# Mutational analysis of a nanobody designed against a Knr4/Smi1-like protein

The target was a Knr4/Smi1-like domain-containing protein from Bacillota.

Target sequence: MVIDMNNISWKRVKPLQNSIEEFEKEQGLTIPNVLKELIQLHNGGRPSPNIFSTLSGKEVEMKALLSYNKQDIENIYKVIGYFKEQFNGKLLPFATEPSGDYFCLNLNNLSIVYWEHETNEISEVAKYGDSAYASFGLRNDES

Starting nanobody (VHH), numbered sequentially along the chain: DVQLQASGGGSVQAGGSLRLSCVASQNISSFPGVGWYRQVPGSQRERVALIIAGIPYYAGSVEGRFTISRDNAKNSIYLQMNNLKPEDSAVYYCRALSGGDYWGQGTQVTVSS

A model of the two together, with the target as the first chain:
């Protein structure tokens, strides 16, 4: 059994059929490198373990990474328009939560944030560089 | 301030289909959440299907049988209900979520065995 160095197994991965570059060109966005490798290796995947703690100690459940394949039901192309309009392009959604909340990347500082659909509130999950950051499989990268 | 008008309910035999419609009094295409709940007498309203930031989310009991959709040009939200079962009998309410929480008046669905 091979265990990820971040202790995440990604299940039901959906091999990319559309390039990340295609998404970037269509949306006028650049996907941060901290997220790009996760998409390339585990597009649409479901994490195990899937329960994470926010900075406030609240537990949240991740369902799946948003897929970059246009034909997949939970794809980034369906979601990105709302977040671009609502948050002036500052938040990039990257994963779903089972009840309909989203995990997002703050594009200014690379922190992981949580959007609650019922309240429209944003809370910080992990700062770039924290140990909790790597627990999502994102690169804790020094460039 | 947003009015929602639900329609399309009725009586149908088990295995049948119905399509619910909900028309909003103003544009709701930018609302983070729109969809359908249902309630039987003596119970709390339960979530059936929502579109949240463009992605549909379904209750486990209806997944594969119900399909939520929207038509932004008509300010409308739809619920296609296939392979209906008696336990689907309820009053169905559409909901639109923004800064406020808006509900339709409900439409009765009755499924006989």
């Amino acid at each position: 059994m091979v265990i990820d160095m971040n202790n995440i197994s990604w299940k039901r991965v959906k091999p990319l059929q559309n390039s990340i570059e295609e998404f970037e060109k269509e949306q006028g966005l650049t996907i941060p490198n901290v997220l790009k490798e996760l998409i390339q290796l585990h597009n649409g995947g479901r994490p195990s373990p899937n329960i994470f703690s926010t900075l406030s100690g609240k537990e949240v459940e991740m369902k799946a990474l948003l897929s970059y394949n246009k034909q997949d039901i939970e794809n980034i192309y369906k979601v990105i328009g709302y977040f671009k309009e609502q948050f002036n392009g500052k938040l990039l959604p990257f994963a779903t939560e089972p009840s309909g909340d989203y995990f997002c990347l703050n594009l200014n500082n690379l922190s992981i944030v949580y959007w609650e659909h019922e309240t429209n509130e944003i809370s910080e999950v992990a700062k770039y560089g924290d140990s909790a950051y790597a627990s999502f499989g994102l690169r804790n990268d020094e460039s | 301030d947003v009015q929602l008008q639900a329609s399309g309910g009725g009586s149908v035999q088990a295995g049948g289909s119905l399509r619910l419609s909900c028309v909003a009094s103003q544009n709701i295409s930018s609302f983070p959440g729109v969809g359908w709940y249902r309630q039987v007498p003596g119970s709390q309203r339960e979530r059936v299907a929502l579109i949240i930031a463009g992605i549909p989310y379904y209750a486990g009991s209806v997944e594969g049988r119900f399909t939520i959709s929207r038509d932004n040009a008509k300010n409308s939200i739809y619920l296609q209900m296939n392979n209906l079962k008696p336990e689907d009998s309820a009053v169905y309410y559409c909901r639109a979520l923004s800064g406020g929480d808006y509900w339709g008046q409900g439409t009765q669905v009755t499924v006989s065995s």

All structures and binding effects described here were computed, and none was measured.

## 1. Mutant I52M

Ile52, in the nanobody's CDR2, lay against target Gly100, Trp115 and His117, and its backbone formed a hydrogen bond with Tyr102. Replacing it with methionine was expected to hurt binding severely. No reliable complex was obtained, possibly because a long, flexible side chain fitted this site less well than a short, branched one.

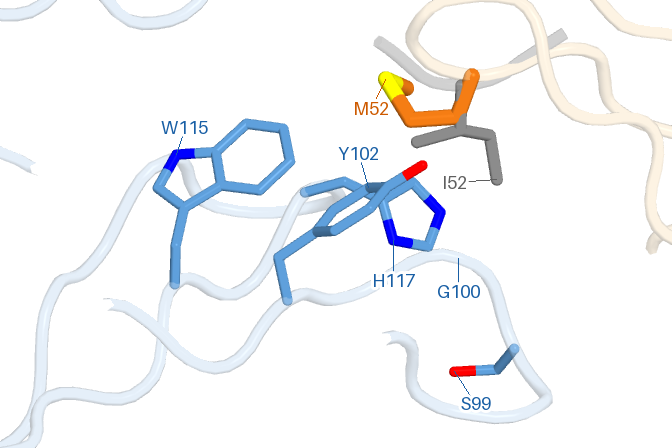
I52M near target Gly100, Tyr102, Trp115 and His117, with the old side chain in gray, the new one in orange and target residues in blue. Throughout, dashed lines are the polar contacts of just the one model drawn; only those that persist from model to model count as bonds in the text.

## 2. Mutant Y57K

The Y57K mutation replaced a CDR2 tyrosine that rested on target Gly100 and hydrogen-bonded to Tyr102. Predicted affinity was far lower, and the mutant could not be placed on the target with confidence. Lysine probably could not reproduce the flat packing surface and hydroxyl group of tyrosine.

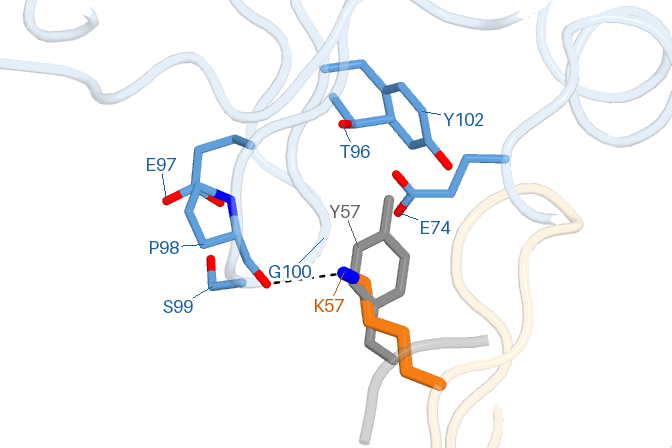
Y57K with target Glu74, Pro98, Ser99, Gly100 and Tyr102.

## 3. Mutant Y57R

Arginine was then substituted for the same tyrosine, the partner of target Gly100 and Tyr102. This mutant was inferior to the starting design by the score.

Arg57 kept the Gly100 contact and formed a salt bridge with target Glu74, but came close to the like charge of Lys63. Both its own position and the backbone of nanobody Ile52 lost their hydrogen bonds to Tyr102. Together with Y57K, this suggested that a neutral aromatic residue suited the site better than a cation.

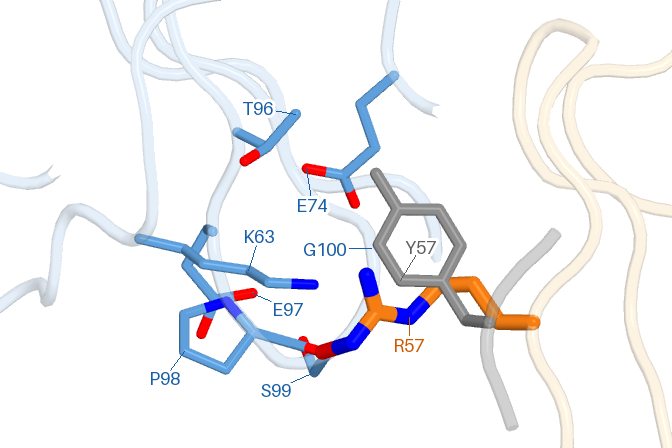
Y57R with target Lys63, Glu74, Ser99 and Gly100.

## 4. Mutant G54Y

Gly54 of CDR2, which only grazed target Lys78, was changed to tyrosine. By the model, the mutant was much less likely to bind, and it had no dependable binding mode. So marginal a contact did not explain the loss, but the loop may have needed a backbone conformation that glycine adopts most easily.

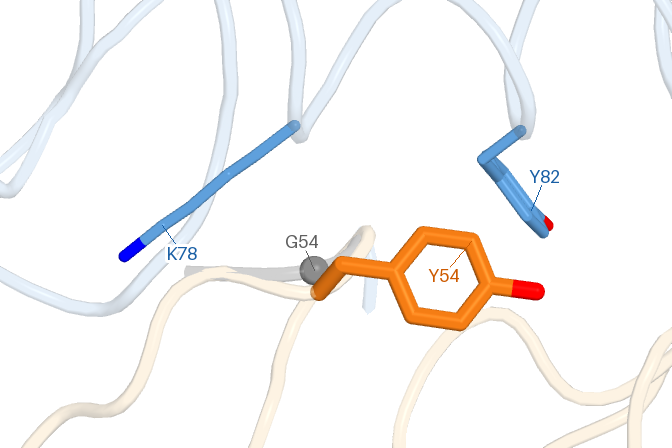
G54Y with target Lys78 and Tyr82.

## 5. Mutant G54D

G54D put a negative charge in place of the same glycine, at the edge of contact with target Lys78. Predicted affinity again fell sharply, and no credible complex emerged. The failure of two very different side chains, one complementary in charge to the lysine, pointed to a need for glycine itself.

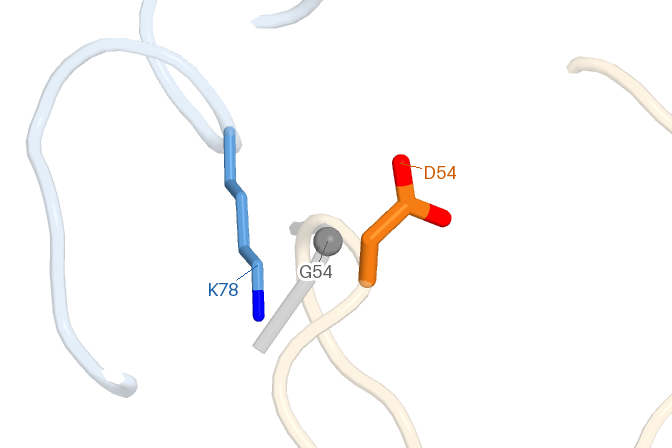
G54D beside target Lys78.

## 6. Mutant R95N

In CDR3, Arg95 formed a salt bridge with Glu118 on a target loop. Its mutation to asparagine was expected to hurt greatly, and left the nanobody's placement uncertain. Asparagine is shorter and uncharged, so it presumably lacked both the reach and the attraction needed to hold this acidic loop.

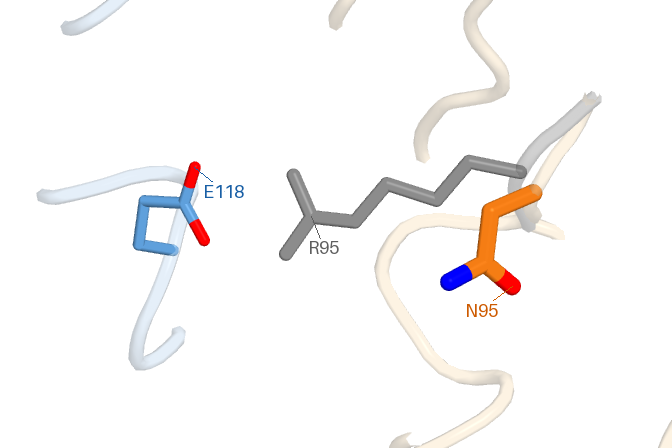
R95N, laid onto the earlier design's pose, with target Glu118.

## 7. Mutant L97Y

Leu97 of CDR3, which packed against target His117 and Glu118, was replaced with tyrosine. Predicted affinity was lower than that of the starting design. Tyr97 retained both contacts and added a hydrogen bond to His117, so the contacts alone did not account for the decline. A rigid ring may have fitted less comfortably than leucine.

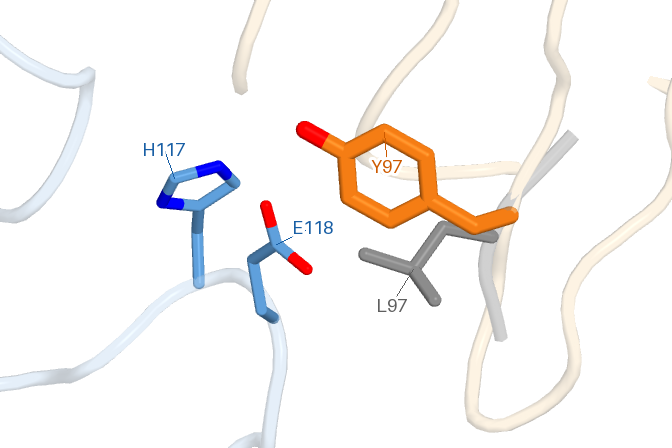
L97Y with target His117 and Glu118.

## 8. Mutant L97R

L97R exchanged the leucine lying on target His117 and Glu118 for a long, positively charged residue. The mutant was far inferior by the score and yielded no trustworthy structure of the complex. Although a glutamate was nearby, the position seemed to depend more on nonpolar fit than on charge pairing.

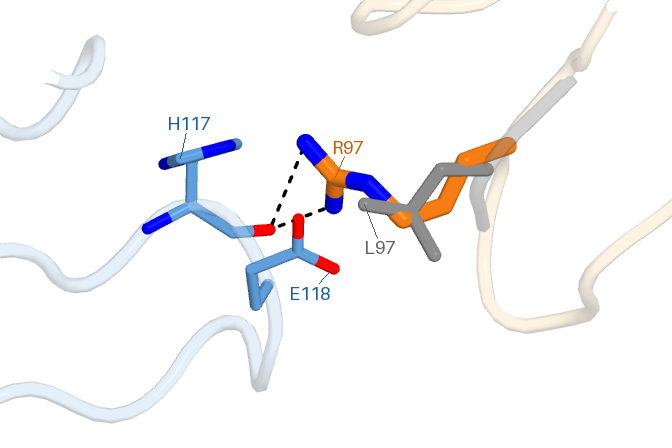
L97R with target His117 and Glu118.

## 9. Mutant P56S

Pro56 in CDR2 made only a glancing contact with target Ile73. With serine there, the nanobody was much less likely to bind, by the model, and its orientation could not be established. Proline restricts the backbone, so its role may have been to hold the neighboring Ile55 and Tyr57 in position.

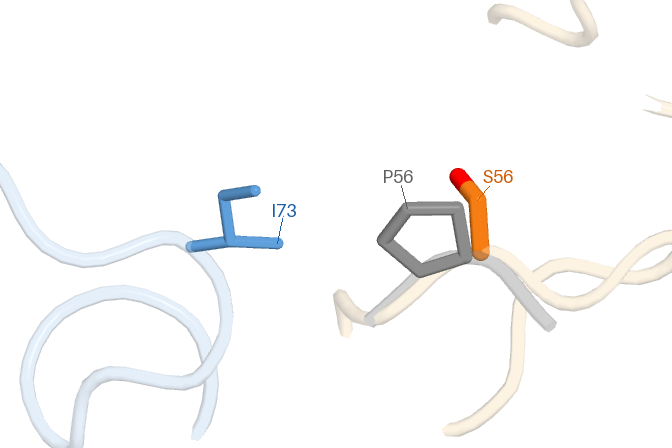
P56S beside target Ile73.

## 10. Mutant L97H

Histidine was next placed at position 97, where the nanobody's leucine contacted target His117 and Glu118. The mutation was expected to hurt binding, and the starting design remained the current lead. His97 packed on both residues and hydrogen-bonded to the Glu118 backbone. As with tyrosine, an added polar bond apparently did not compensate for the loss of leucine's shape and hydrophobicity.

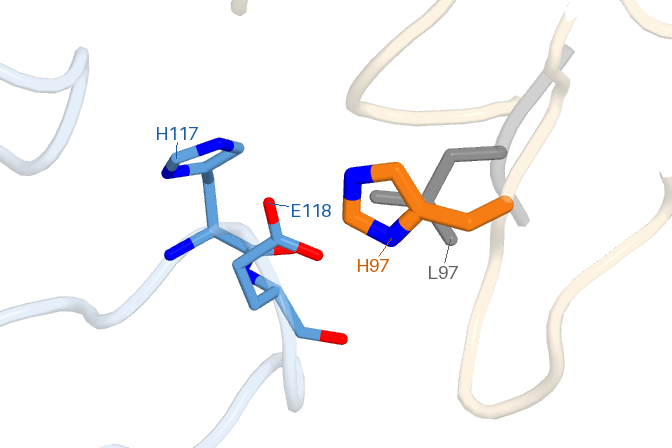
L97H with target His117 and Glu118.

## 11. Mutant P32I

Pro32 in CDR1, which sat against target Tyr82 and Trp115, was mutated to isoleucine. Predicted affinity was far higher, and this mutant became the current lead.

Ile32 kept those contacts and extended to Phe83 and Gln86 on the target helix, probably filling a largely aromatic patch more completely. The rest of the interface also shifted. Framework Tyr37 gained packing and a hydrogen bond with target Glu118, and CDR2 Ala53 reached Val79. The gain came despite nanobody Ile55 losing contact with Lys78, and Ile52 and Tyr57 losing their hydrogen bonds to Tyr102.

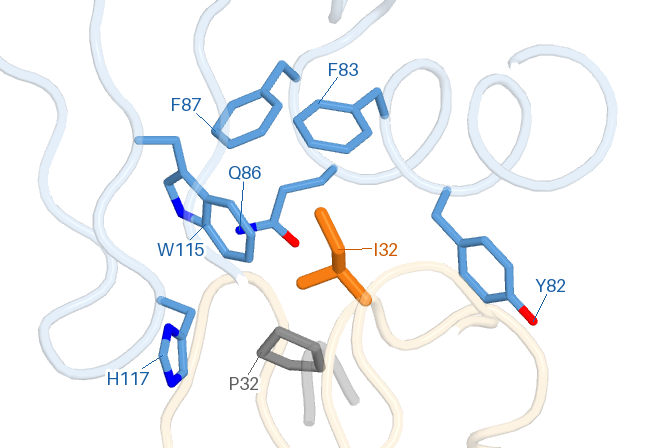
P32I with target Tyr82, Phe83, Gln86, Phe87 and Trp115.

## 12. Mutant L97I

In the current lead, nanobody Leu97 packed against target Asn120. It was changed to its isomer, isoleucine, and the mutant was far inferior by the score. Ile97 merely brushed His117 and no longer packed on Asn120. Hydrophobicity alone was evidently insufficient, and all the substitutions here were consistent with a preference for leucine's shape, which branches farther from the backbone.

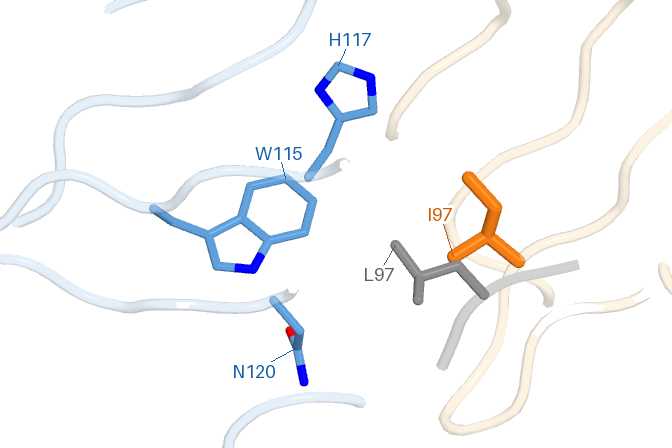
L97I with target Trp115, His117 and Asn120.

## 13. Mutant I52T

I52T introduced threonine at the CDR2 position where isoleucine contacted target Gly100, Trp115 and His117. The mutant was more likely to bind, by the model, and was carried forward as the current lead, retaining P32I.

Thr52 preserved the packing, hydrogen-bonded to the Gly100 backbone and restored the bond from its own backbone to Tyr102. Nanobody Tyr57 also regained its hydrogen bond to Tyr102, and Leu97 again met His117. Unlike methionine, threonine keeps isoleucine's branching next to the backbone, and its hydroxyl probably suited the polar main chain of the target strand.

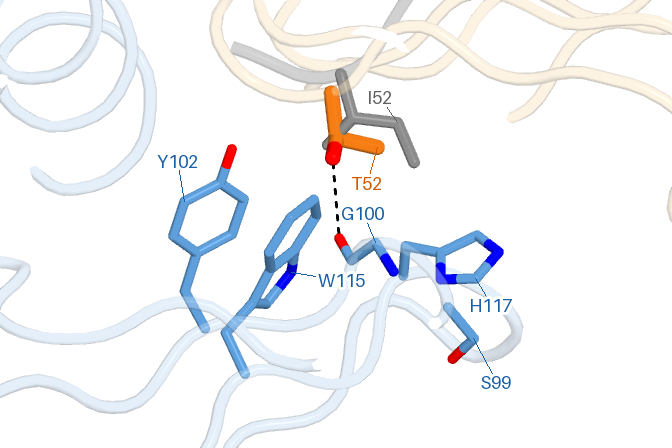
I52T with target Gly100, Tyr102, Trp115 and His117.

## 14. Mutant A53V

Ala53 of CDR2, nestled among target Val79, Tyr82, Phe83 and Tyr102, was enlarged to valine. Predicted affinity was much lower than that of the current lead.

Val53 touched Val79, Tyr82 and Trp115, but not Phe83 or Tyr102. In CDR1, Ile32 lost Phe83 and Gln86, and Ser30 lost Glu85. New contacts, from nanobody Arg47 to the target's Ser99 backbone and from Thr52 and Ile55 to Tyr102, did not make up the difference. The extra bulk probably pushed CDR1 away from the helix.

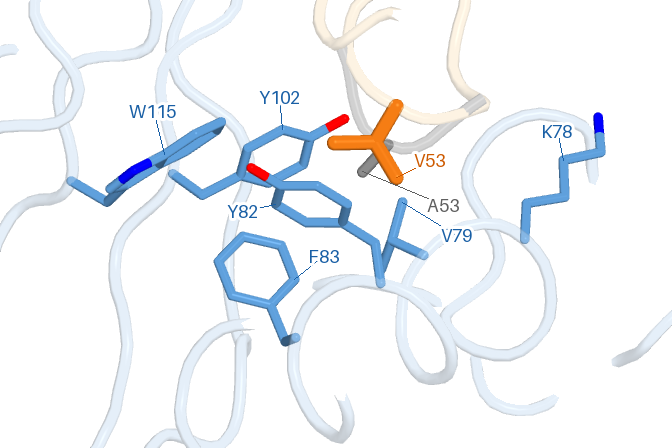
A53V with target Val79, Tyr82, Phe83, Tyr102 and Trp115.

## 15. Mutant G99H

Gly99 in CDR3 was only just in contact with target Gln86 and Asn120. Its mutation to histidine was expected to help, and the mutant, which also carried P32I and I52T, became the current lead. His99 packed against Gln86. The polar ring probably added useful contact surface against this polar helix residue, where glycine had no side chain to offer.

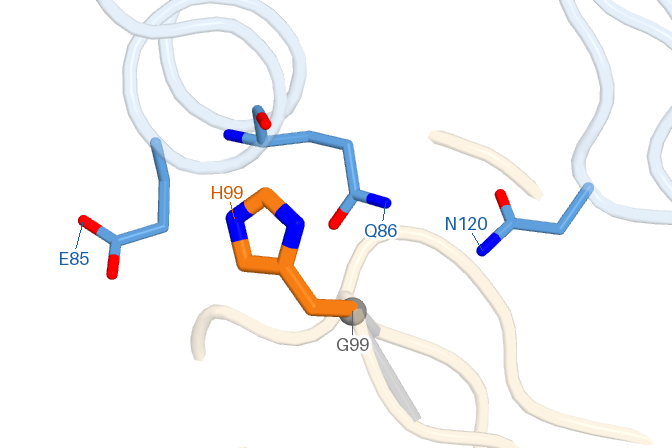
G99H with target Glu85, Gln86 and Asn120.

## 16. Mutant S98Y

The adjacent CDR3 residue, Ser98, hydrogen-bonded through its backbone to target Gln86 and Asn120. Substitution with tyrosine gave a mutant inferior to the current lead by the score.

Tyr98 kept those bonds, and both packed on and hydrogen-bonded to target Glu85. Nanobody Thr52 gained packing on Gly100, and the His99 backbone bonded to Asn120. These added contacts left the decline unexplained, although the large ring may have strained the loop.

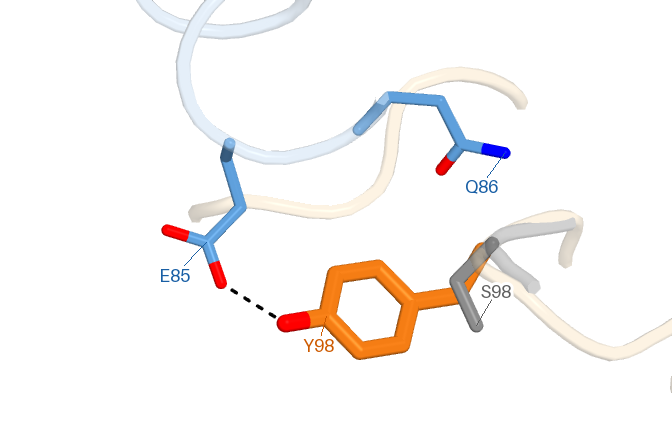
S98Y with target Glu85 and Gln86.

## 17. Mutant A53W

A53W placed tryptophan at the CDR2 site enclosed by target Val79, Tyr82, Phe83 and Tyr102. By the model, the mutant was far less likely to bind, and no convincing complex was found. Taken with A53V, this suggested that the pocket had room for little more than alanine's methyl group.

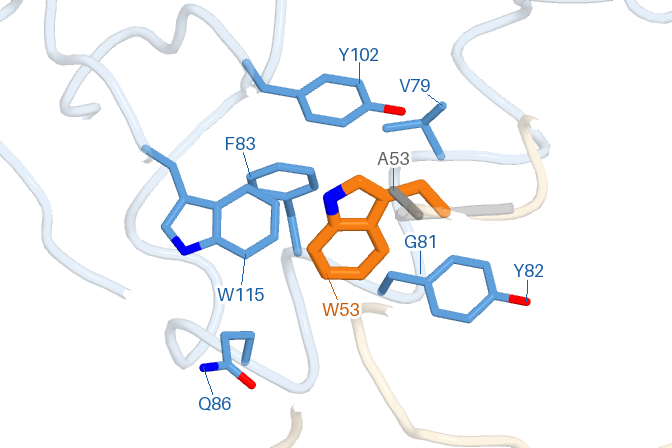
A53W, laid onto the earlier design's pose, with target Val79, Tyr82, Phe83, Tyr102 and Trp115.

## 18. Mutant I32P

Ile32 of CDR1, in contact with target Tyr82, Phe83, Gln86 and Trp115, was returned to proline. Predicted affinity dropped steeply, and the current lead was retained.

Pro32 reached only Tyr82 and Trp115. Nanobody Tyr37 lost its packing on Glu118, Thr52 on Trp115 and Ala53 on Val79. In exchange, Arg47 bonded to the target's Ser99 backbone, Thr52 packed on Gly100 and Arg95 formed a salt bridge with Glu118. The result implied that isoleucine's fuller packing remained important even with Thr52 and His99 present.

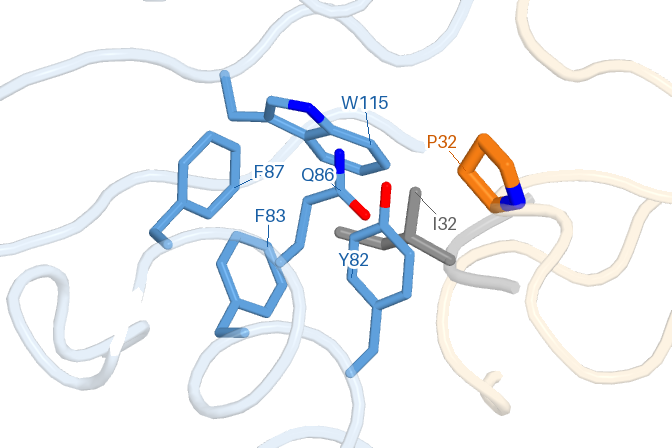
I32P with target Tyr82, Phe83, Gln86, Phe87 and Trp115.

## Final design and the target's preferences

The best design overall carried P32I, I52T and G99H. Its predicted affinity was far higher than that of the starting nanobody, and its interface was modelled with confidence.

Final sequence: DVQLQASGGGSVQAGGSLRLSCVASQNISSFIGVGWYRQVPGSQRERVALITAGIPYYAGSVEGRFTISRDNAKNSIYLQMNNLKPEDSAVYYCRALSHGDYWGQGTQVTVSS

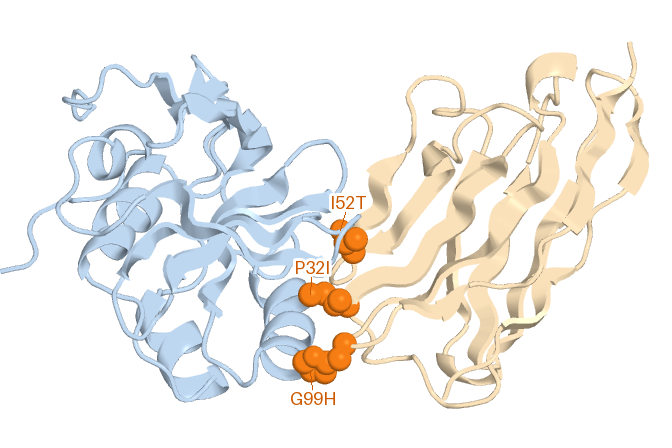
The final complex, with the target in pale blue, the nanobody in pale orange and the side chains that differ from the start as orange spheres.

The predictions favored close nonpolar packing on the target's aromatic patch of Tyr82, Phe83 and Trp115. This called for isoleucine at nanobody position 32 and a residue as small as alanine at 53. Along the target's Gly100 to Tyr102 segment, they favored short, branched threonine at 52 and tyrosine at 57, both combining packing with hydrogen bonds. Gly54 and Pro56 were best retained, probably to shape CDR2, where Ile55 lay on target Glu74, Lys78 and Val79.

In CDR3, the predictions favored arginine at 95, which in the final design hydrogen-bonded to the backbone of target His117 and Glu118, and leucine at 97, against Trp115, His117 and Asn120. Serine at 98, with its backbone bonded to Gln86 and Asn120, and histidine at 99, resting on Gln86, completed this edge.

The changes to avoid, according to the predictions, were proline at 32, methionine at 52, added bulk at 53 or 98, positive charge at 57, and replacement of Gly54, Pro56, Arg95 or Leu97. Extra hydrogen bonds or salt bridges were not enough on their own, and the target appeared to reward side chains that first matched its shape.